Client: The target is the Co2+/Mg2+ efflux protein ApaG from a Saprospirales bacterium.

Target sequence: MIWQTTNGITIEIASRYEAEHSKSLLKKYVHSYQVNVINDNEHAVQLLRRHWFIHDSDQTIREVEGSGVIGVQPIIRPGGNHTYMSWSVLHTAIGKMHGNYTMLNLDSNKEYVVKIPEFPLVADHILN

Starting minibinder: MKEKKKKKKIIEERLIALNQSGFSLFADDDDINVKLFKFLMSLQIELEDEDDDDDDDDDFSFH

Backbone model:
């Protein structure tokens, strides 16, 4: 479990290598991950946009930007949280992801950036 | 073409509904929501393989 806090918003990440869905001979290494977004502020926030940086170990970096997460822009009440799951396909057995969310403070109507902590993606069967 | 697009839309709608239920990815293997998530992931990966020559960089998944 890896986490980072920005302005009272905590992003927790846990990831898993999905060996059954990976095709290592085709350089497809599938990982799933769970994100928990925790709002410890006294105001509600809305998750508007995501921006991911995906690093393979061959020095390639891919970026994914989009509205919301898993098709929604969740509103997170004061003291509440939002949890979602997704997956990523790496082209190398080892890599990492990081990024940021754009949040909207629903009291002030101001947008601000929240950091997604860097987390490693390691294909488990490599250790064997 | 239209059939693949409809399948991807159905997968996306089911992922949205599943995610709104608040399930945990790390629940045990008997959790039906975990099994459903992995099944939908597998289907979307297979659909991307049929669409793309060798380019998986255009990942429509939900990063």
């Amino acid at each position: 479990m890896i986490w980072q806090t920005t302005n009272g918003i905590t992003i927790e990440i846990a990831s898993r290598y999905e060996a059954e869905h990976s095709k290592s001979l085709l350089k497809k290494y599938v990982h799933s991950y769970q994100v928990n977004v925790i709002n410890d502020n006294e105001h509600a926030v809305q998750l508007l946009r995501r921006h991911w940086f995906i690093h393979d170990s061959d020095q390639t970096i891919r970026e994914v930007e989009g509205s919301g997460v898993i098709g929604v822009q969740p509103i997170i009440r004061p003291g509440g949280n939002h949890t979602y799951m997704s997956w990523s396909v790496l082209h190398t057995a080892i890599g990492k992801m990081h990024g940021n969310y754009t949040m909207l403070n629903l009291d002030s109507n101001k947008e601000y950036v929240v950091k997604i902590p860097e987390f490693p993606l390691v294909a488990d069967h490599i250790l064997n | 073409m239209k059939e693949k697009k409809k399948k991807k839309k159905i997968i996306e709608e089911r992922l949205i509904a599943l995610n709104q239920s608040g399930f945990s990815l790390f629940a045990d293997d008997d959790d039906i929501n975990v099994k459903l998530f992995k099944f939908l992931m597998s289907l979307q990966i297979e659909l991307e393989d049929e669409d793309d020559d060798d380019d998986d960089d255009d990942d429509f998944s939900f990063h």

Consultant: Every structure and binding effect discussed here is a computer prediction rather than a measurement.

Client: What does I11->V/S24->N/K38->R/Q44->A do to the binder?

Consultant: The modelled interface improves, and this becomes the running best. In the binder's second helix, R38 keeps lysine's salt bridge to target E18 and its contact with H21, while the smaller A44 still rests against target W87. Loop residue 24 loses its hydrogen bond to target Q34, and position 11 makes no lasting contact. These contacts don't explain the gain.

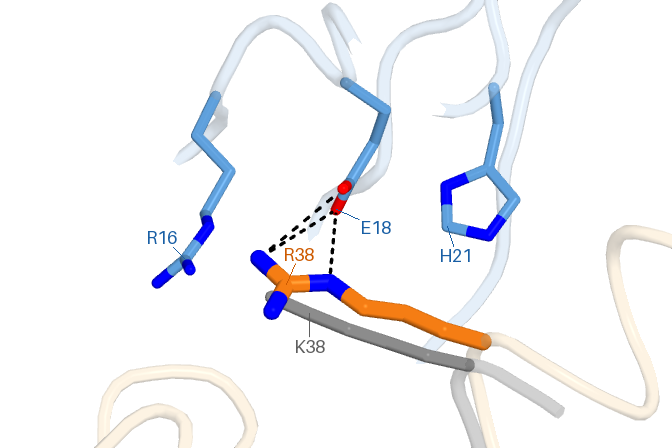
K38->R beside target R16, E18 and H21, with the old side chain gray, the new one orange and target residues blue. Only one of the repeated predictions is pictured each time, with dashes for its possible hydrogen bonds; the text follows the consensus of the predictions, so the two can differ.

Client: From there, what about L25->S/F37->M/M41->T/I45->F?

Consultant: It is predicted to bind far worse, with no reliable placement on the target. In the running best, loop residue L25 lies against target S32, Y33, Q34 and M85, while F37, M41 and I45 in the second helix all meet target W87. Reshaping so much hydrophobic surface probably spoils the fit.

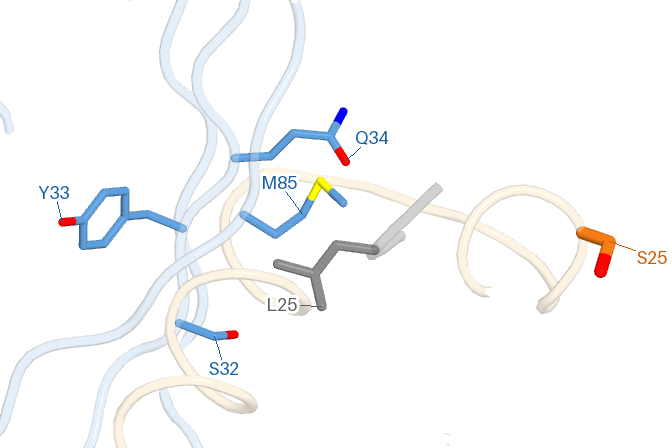
L25->S, overlaid on the earlier pose, with target S32, Y33, Q34 and M85.

Client: And R38->T/M41->V/I45->D?

Consultant: The modelled interface deteriorates sharply, leaving the binding position uncertain. Threonine cannot replace the salt bridge to target E18, and valine lacks methionine's reach across target E18, H21, V30 and W87. Aspartate would bring a charge to where I45 meets target V30, W87 and V89. Any of these could contribute.

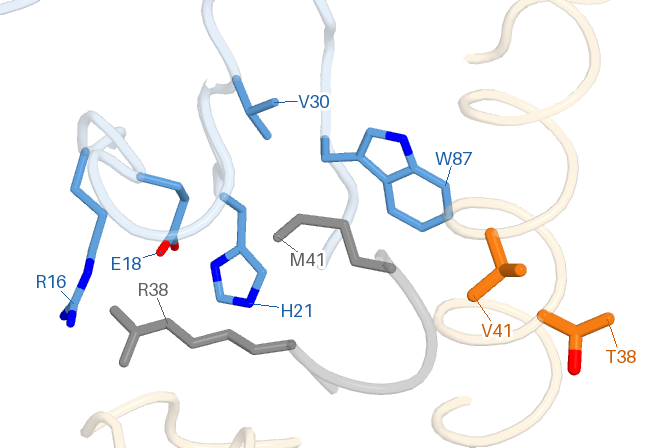
M41->V and R38->T, overlaid on the earlier pose, with target R16, E18, H21, V30 and W87.

Client: How does N24->Y/F37->Y/I45->M/F62->L fare?

Consultant: This step is predicted to diminish binding greatly, and no dependable pose emerges. Binder F37 normally sits on target M85, S86 and W87, where tyrosine's hydroxyl might lack room or a partner. F62, in the binder's tail, also meets W87, and leucine would remove an aromatic ring there. Their separate effects are unknown.

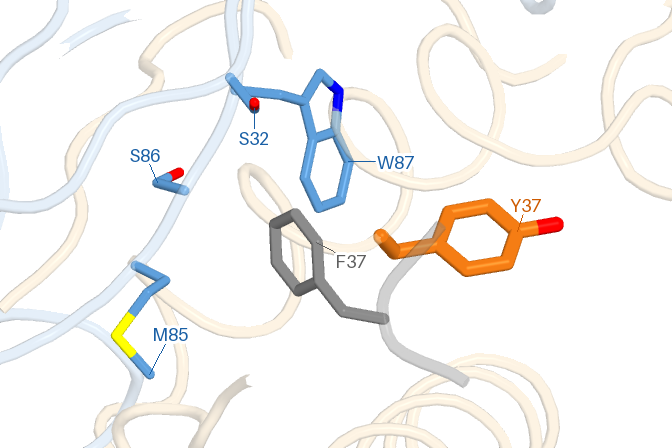
F37->Y, overlaid on the earlier pose, with target S32, M85, S86 and W87.

Client: What happens with F23->N/L25->I/F26->A in the binder's loop?

Consultant: It is predicted to bind much worse. N23 gives up phenylalanine's contact with target M85, and I25 keeps only M85 among leucine's partners. A26 makes a backbone hydrogen bond to target Q34 but no longer covers A14, S15 and R16. New contacts elsewhere apparently cannot replace the loop's grip on these strands.

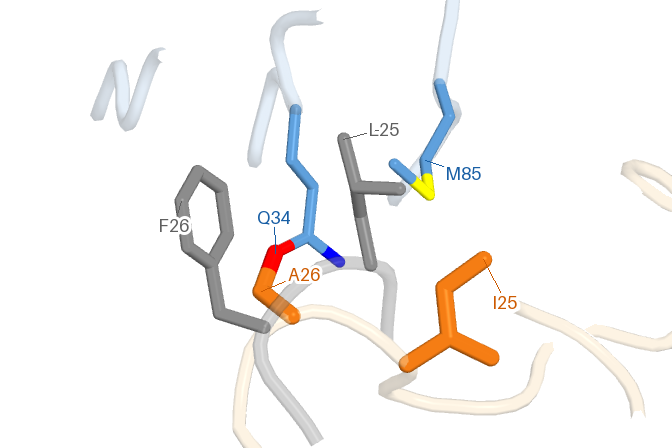
L25->I and F26->A with target Q34 and M85, the old binder overlaid on the new pose.

Client: What about M41->F/A44->F/D49->W?

Consultant: The modelled interface deteriorates badly, and the binder has no convincing placement. Positions 41 and 44 already touch target W87, so rigid rings may crowd that spot. Tryptophan also removes the acid that pairs binder D49 with target K28.

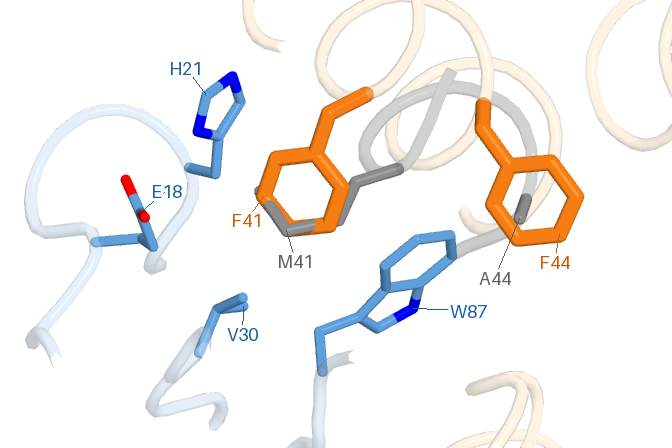
M41->F and A44->F with target E18, H21, V30 and W87.

Client: How does I16->V/L25->H/F26->L/H63->W compare?

Consultant: It is predicted to bind worse, in a shifted pose. Binder H63 nestles among target W52, I54, V64 and S88, whereas W63 lies against W87, perhaps being too large for that pocket. H25 trades leucine's packing for hydrogen bonds to target E12 and N36, and L26 only grazes the surface. In the first helix, V16 keeps target I70 but loses G71.

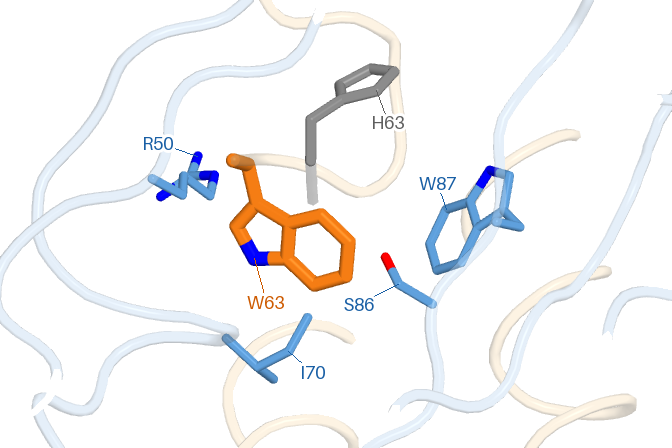
H63->W with target R50, I70, S86 and W87, the old binder overlaid on the new pose.

Client: And K2->S/N19->Q/S61->D?

Consultant: Predicted binding is essentially unchanged, so the running best stays. In the first helix, Q19 preserves asparagine's packing on target I70, Y84 and M85 and its hydrogen bond to the M85 backbone, suggesting that either amide fits. D61 in the tail gains a salt bridge to target R50, while binder H63 loses its packing on target S88. Position 2 stays out of contact.

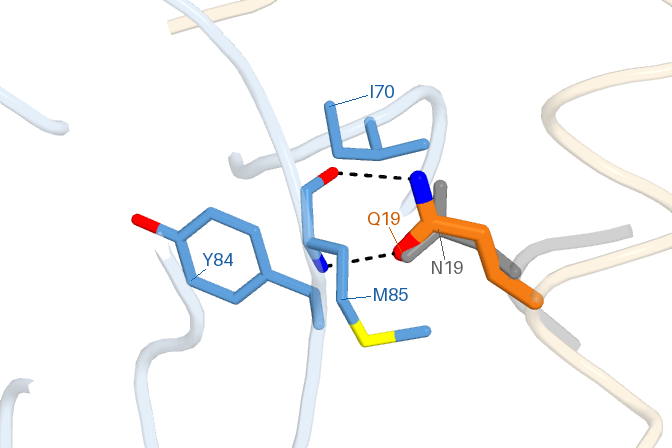
N19->Q with target I70, Y84 and M85.

Client: What does S21->T/D28->S/S61->D give?

Consultant: This step is predicted to boost binding and becomes the running best. Where S61 only brushes the target, D61 lies against target V64 and makes a backbone hydrogen bond to R50. Binder F62 also regains a contact with target I70, while positions 21 and 28 have no lasting partner. A better seated tail may help, but S61->D is also in the previous, neutral step, so it cannot take sole credit.

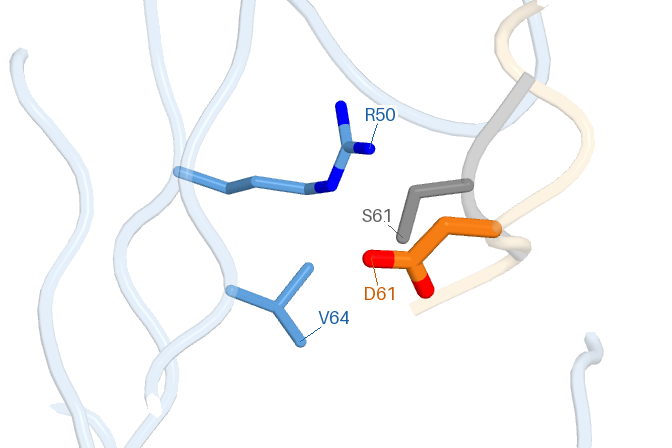
S61->D with target R50 and V64.

Client: On that design, what about F37->I/I45->Y/D61->N?

Consultant: It is predicted to bind far worse, and its position is unresolved. Isoleucine lacks the flat ring that F37 lays on target M85, S86 and W87, and tyrosine may be too large for the hydrophobic site of I45. N61 also removes the negative charge near target R50.

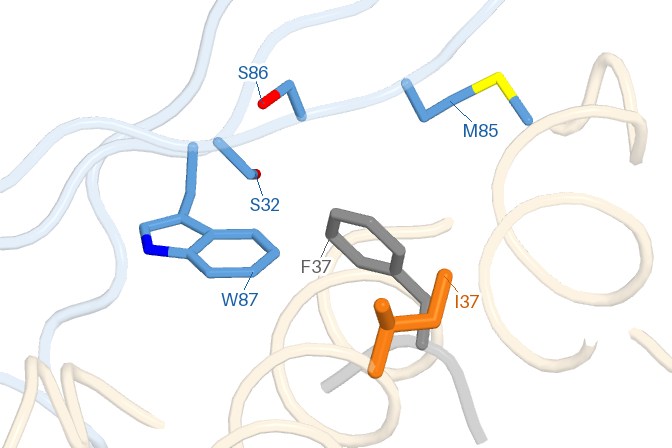
F37->I, overlaid on the earlier pose, with target S32, M85, S86 and W87.

Client: And N24->D/F26->H/D59->E?

Consultant: The modelled interface deteriorates greatly, although the contacts change little. H26 still covers target A14, S15 and R16 and adds a hydrogen bond to the A14 backbone, but loses Q34. D24 skims target Q34 as before, and E59 has no steady partner. A more polar ring may suit this surface poorly, but the contacts don't explain so large a drop.

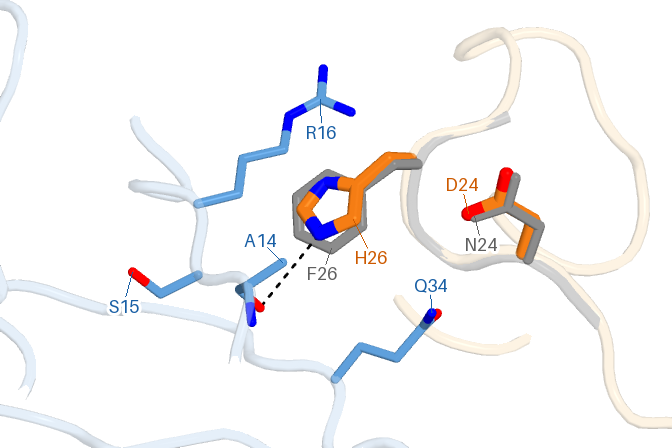
F26->H and N24->D with target A14, S15, R16 and Q34.

Client: What comes of L25->A/F26->W/R38->I?

Consultant: These substitutions are predicted to diminish binding severely. A25 loses nearly all of leucine's contacts. W26 spreads toward target M1, E12, I13 and N36, leaving S15 and R16, and I38 loses the salt bridge to target E18. The larger ring seems unable to offset those losses.

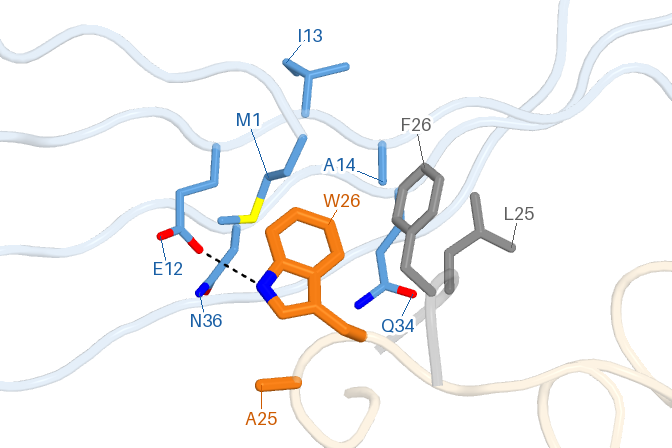
F26->W and L25->A with target M1, E12, I13, A14, Q34 and N36, the old binder overlaid on the new pose.

Client: How about N19->F/F23->K/M41->E?

Consultant: It is predicted to bind much worse, without a trustworthy pose. Phenylalanine cannot make the side-chain hydrogen bond that N19 offers the backbone of target M85. K23 puts a charge where a ring meets M85, and E41 would bring an acid beside target E18. All are plausible penalties.

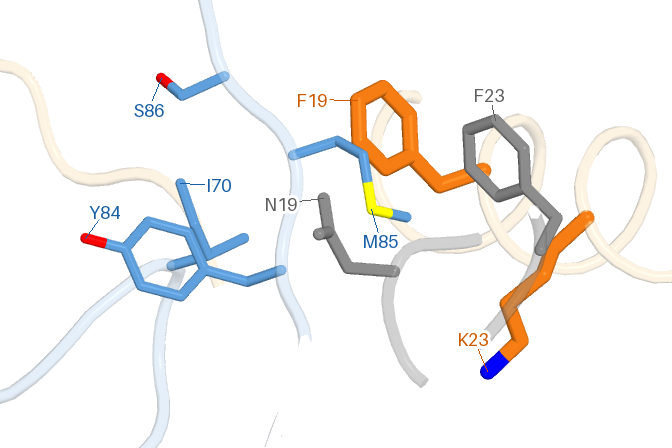
N19->F and F23->K, overlaid on the earlier pose, with target I70, Y84, M85 and S86.

Client: What does L25->F/D29->E/I45->T do?

Consultant: The modelled interface deteriorates steeply, and no pose is credible. Phenylalanine may overfill leucine's place between target S32 and M85, while threonine offers less hydrophobic surface to target V30, W87 and V89. E29 keeps the loop charge that pairs with target R16, but changes its reach.

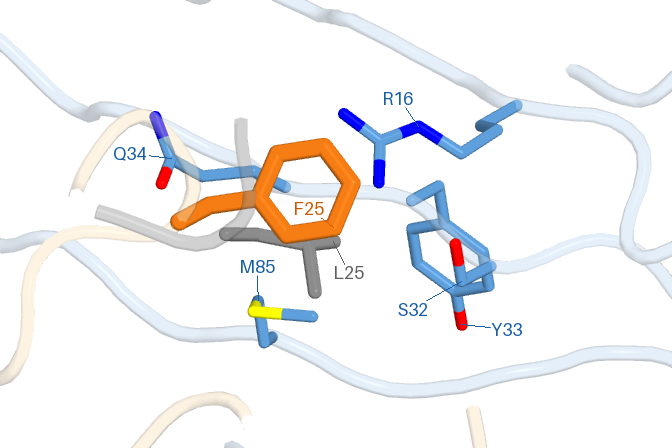
L25->F with target R16, S32, Y33, Q34 and M85.

Client: And K4->L/E48->D/E50->M?

Consultant: It is predicted to bind better and becomes the running best. Position 4 in the first helix and positions 48 and 50 in the second have no steady target contact before or after. The contacts therefore offer no explanation, though an effect on the binder's own helices is possible.

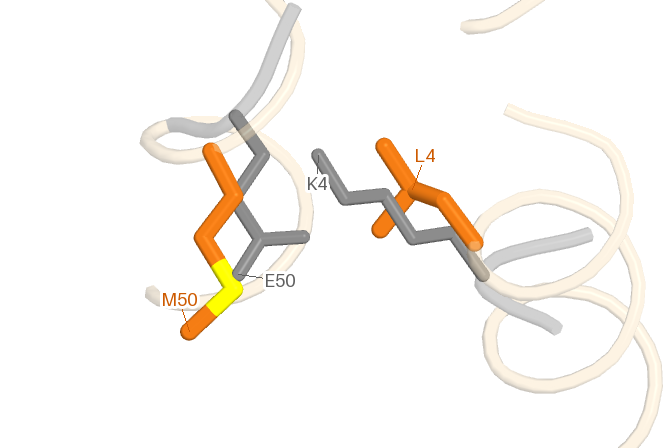
K4->L and E50->M, with no target residue near enough to be drawn.

Client: From there, how does D29->S/R38->Y/I45->Y fare?

Consultant: This step is predicted to diminish binding greatly. S29 loses the salt bridge to target R16, and Y38 swaps the one to E18 for hydrogen bonds with R16 and E18. Y45 keeps target V30 but leaves W87 and V89 for K23 and K28. Binder L25 also slips off target S32 and Y33. The new hydrogen bonds appear to be a poor trade.

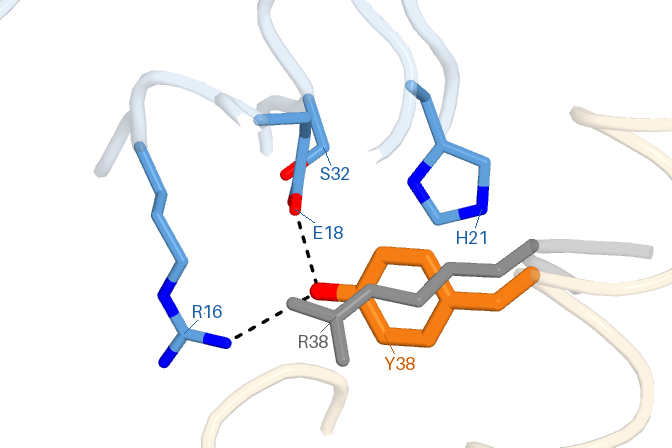
R38->Y with target R16, E18, H21 and S32.

Client: What about L25->A/D61->I/H63->V?

Consultant: It is predicted to bind far worse. A25 retains only target M85, and I61 cannot form the salt bridge that D61 makes to target R50 in the running best. V63 still touches target W52, I54 and V64, but loses S88 and the hydrogen bonds to Y33, W52 and Y84. Both loop and tail probably hold less well.

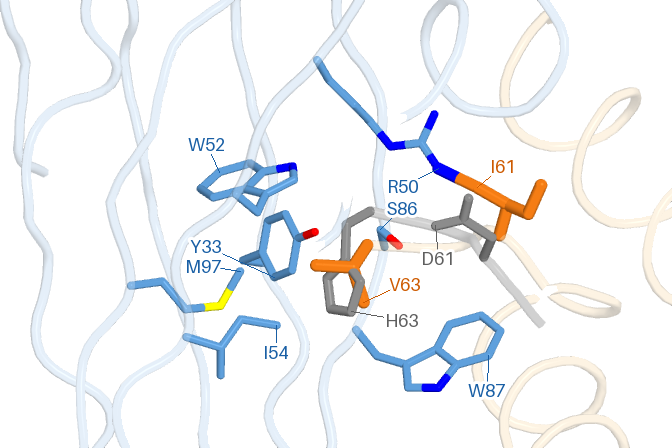
H63->V and D61->I with target Y33, R50, W52, I54, S86, W87 and M97.

Client: Which design is best overall?

Consultant: It is the one carrying I11->V/S24->N/K38->R/Q44->A, then S21->T/D28->S/S61->D, then K4->L/E48->D/E50->M. It is predicted to bind far better than the start, with a confidently modelled interface.

Final sequence: MKELKKKKKIVEERLIALNQTGFNLFASDDDINVKLFRFLMSLAIELDDMDDDDDDDDDFDFH

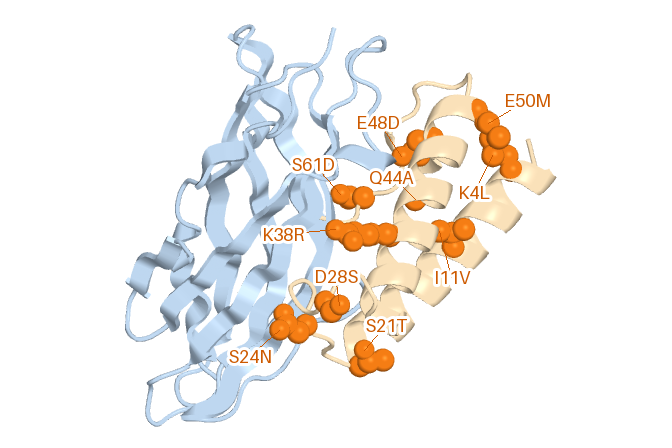
The final complex, with the target pale blue, the binder pale orange and side chains that differ from the start as orange spheres.

Client: What does this target want from a binder?

Consultant: The predictions favor a hydrophobic core around target W87, formed by binder L15, F37, M41, I45 and F62, with room for a small residue at 44. In the loop, they favor F23 and L25 against target M85, and F26 across target A14 to R16. Binder I16 covers target I70 and G71, an amide at 19 bonds to the M85 backbone, and H63 combines packing and hydrogen bonds near target W52.

Around that core, the favored design pairs opposite charges: binder D29 with target R16, R38 with E18, D49 with K28 and D61 with R50.

The predictions disfavor putting charges into the core, crowding it with larger rings, or replacing L25, F26, F37, M41 or I45, even with similar residues. Since the substitutions all come in groups, these preferences remain inferences. The predicted gains come from steps that keep those anchors and vary the edges of the interface or positions outside it.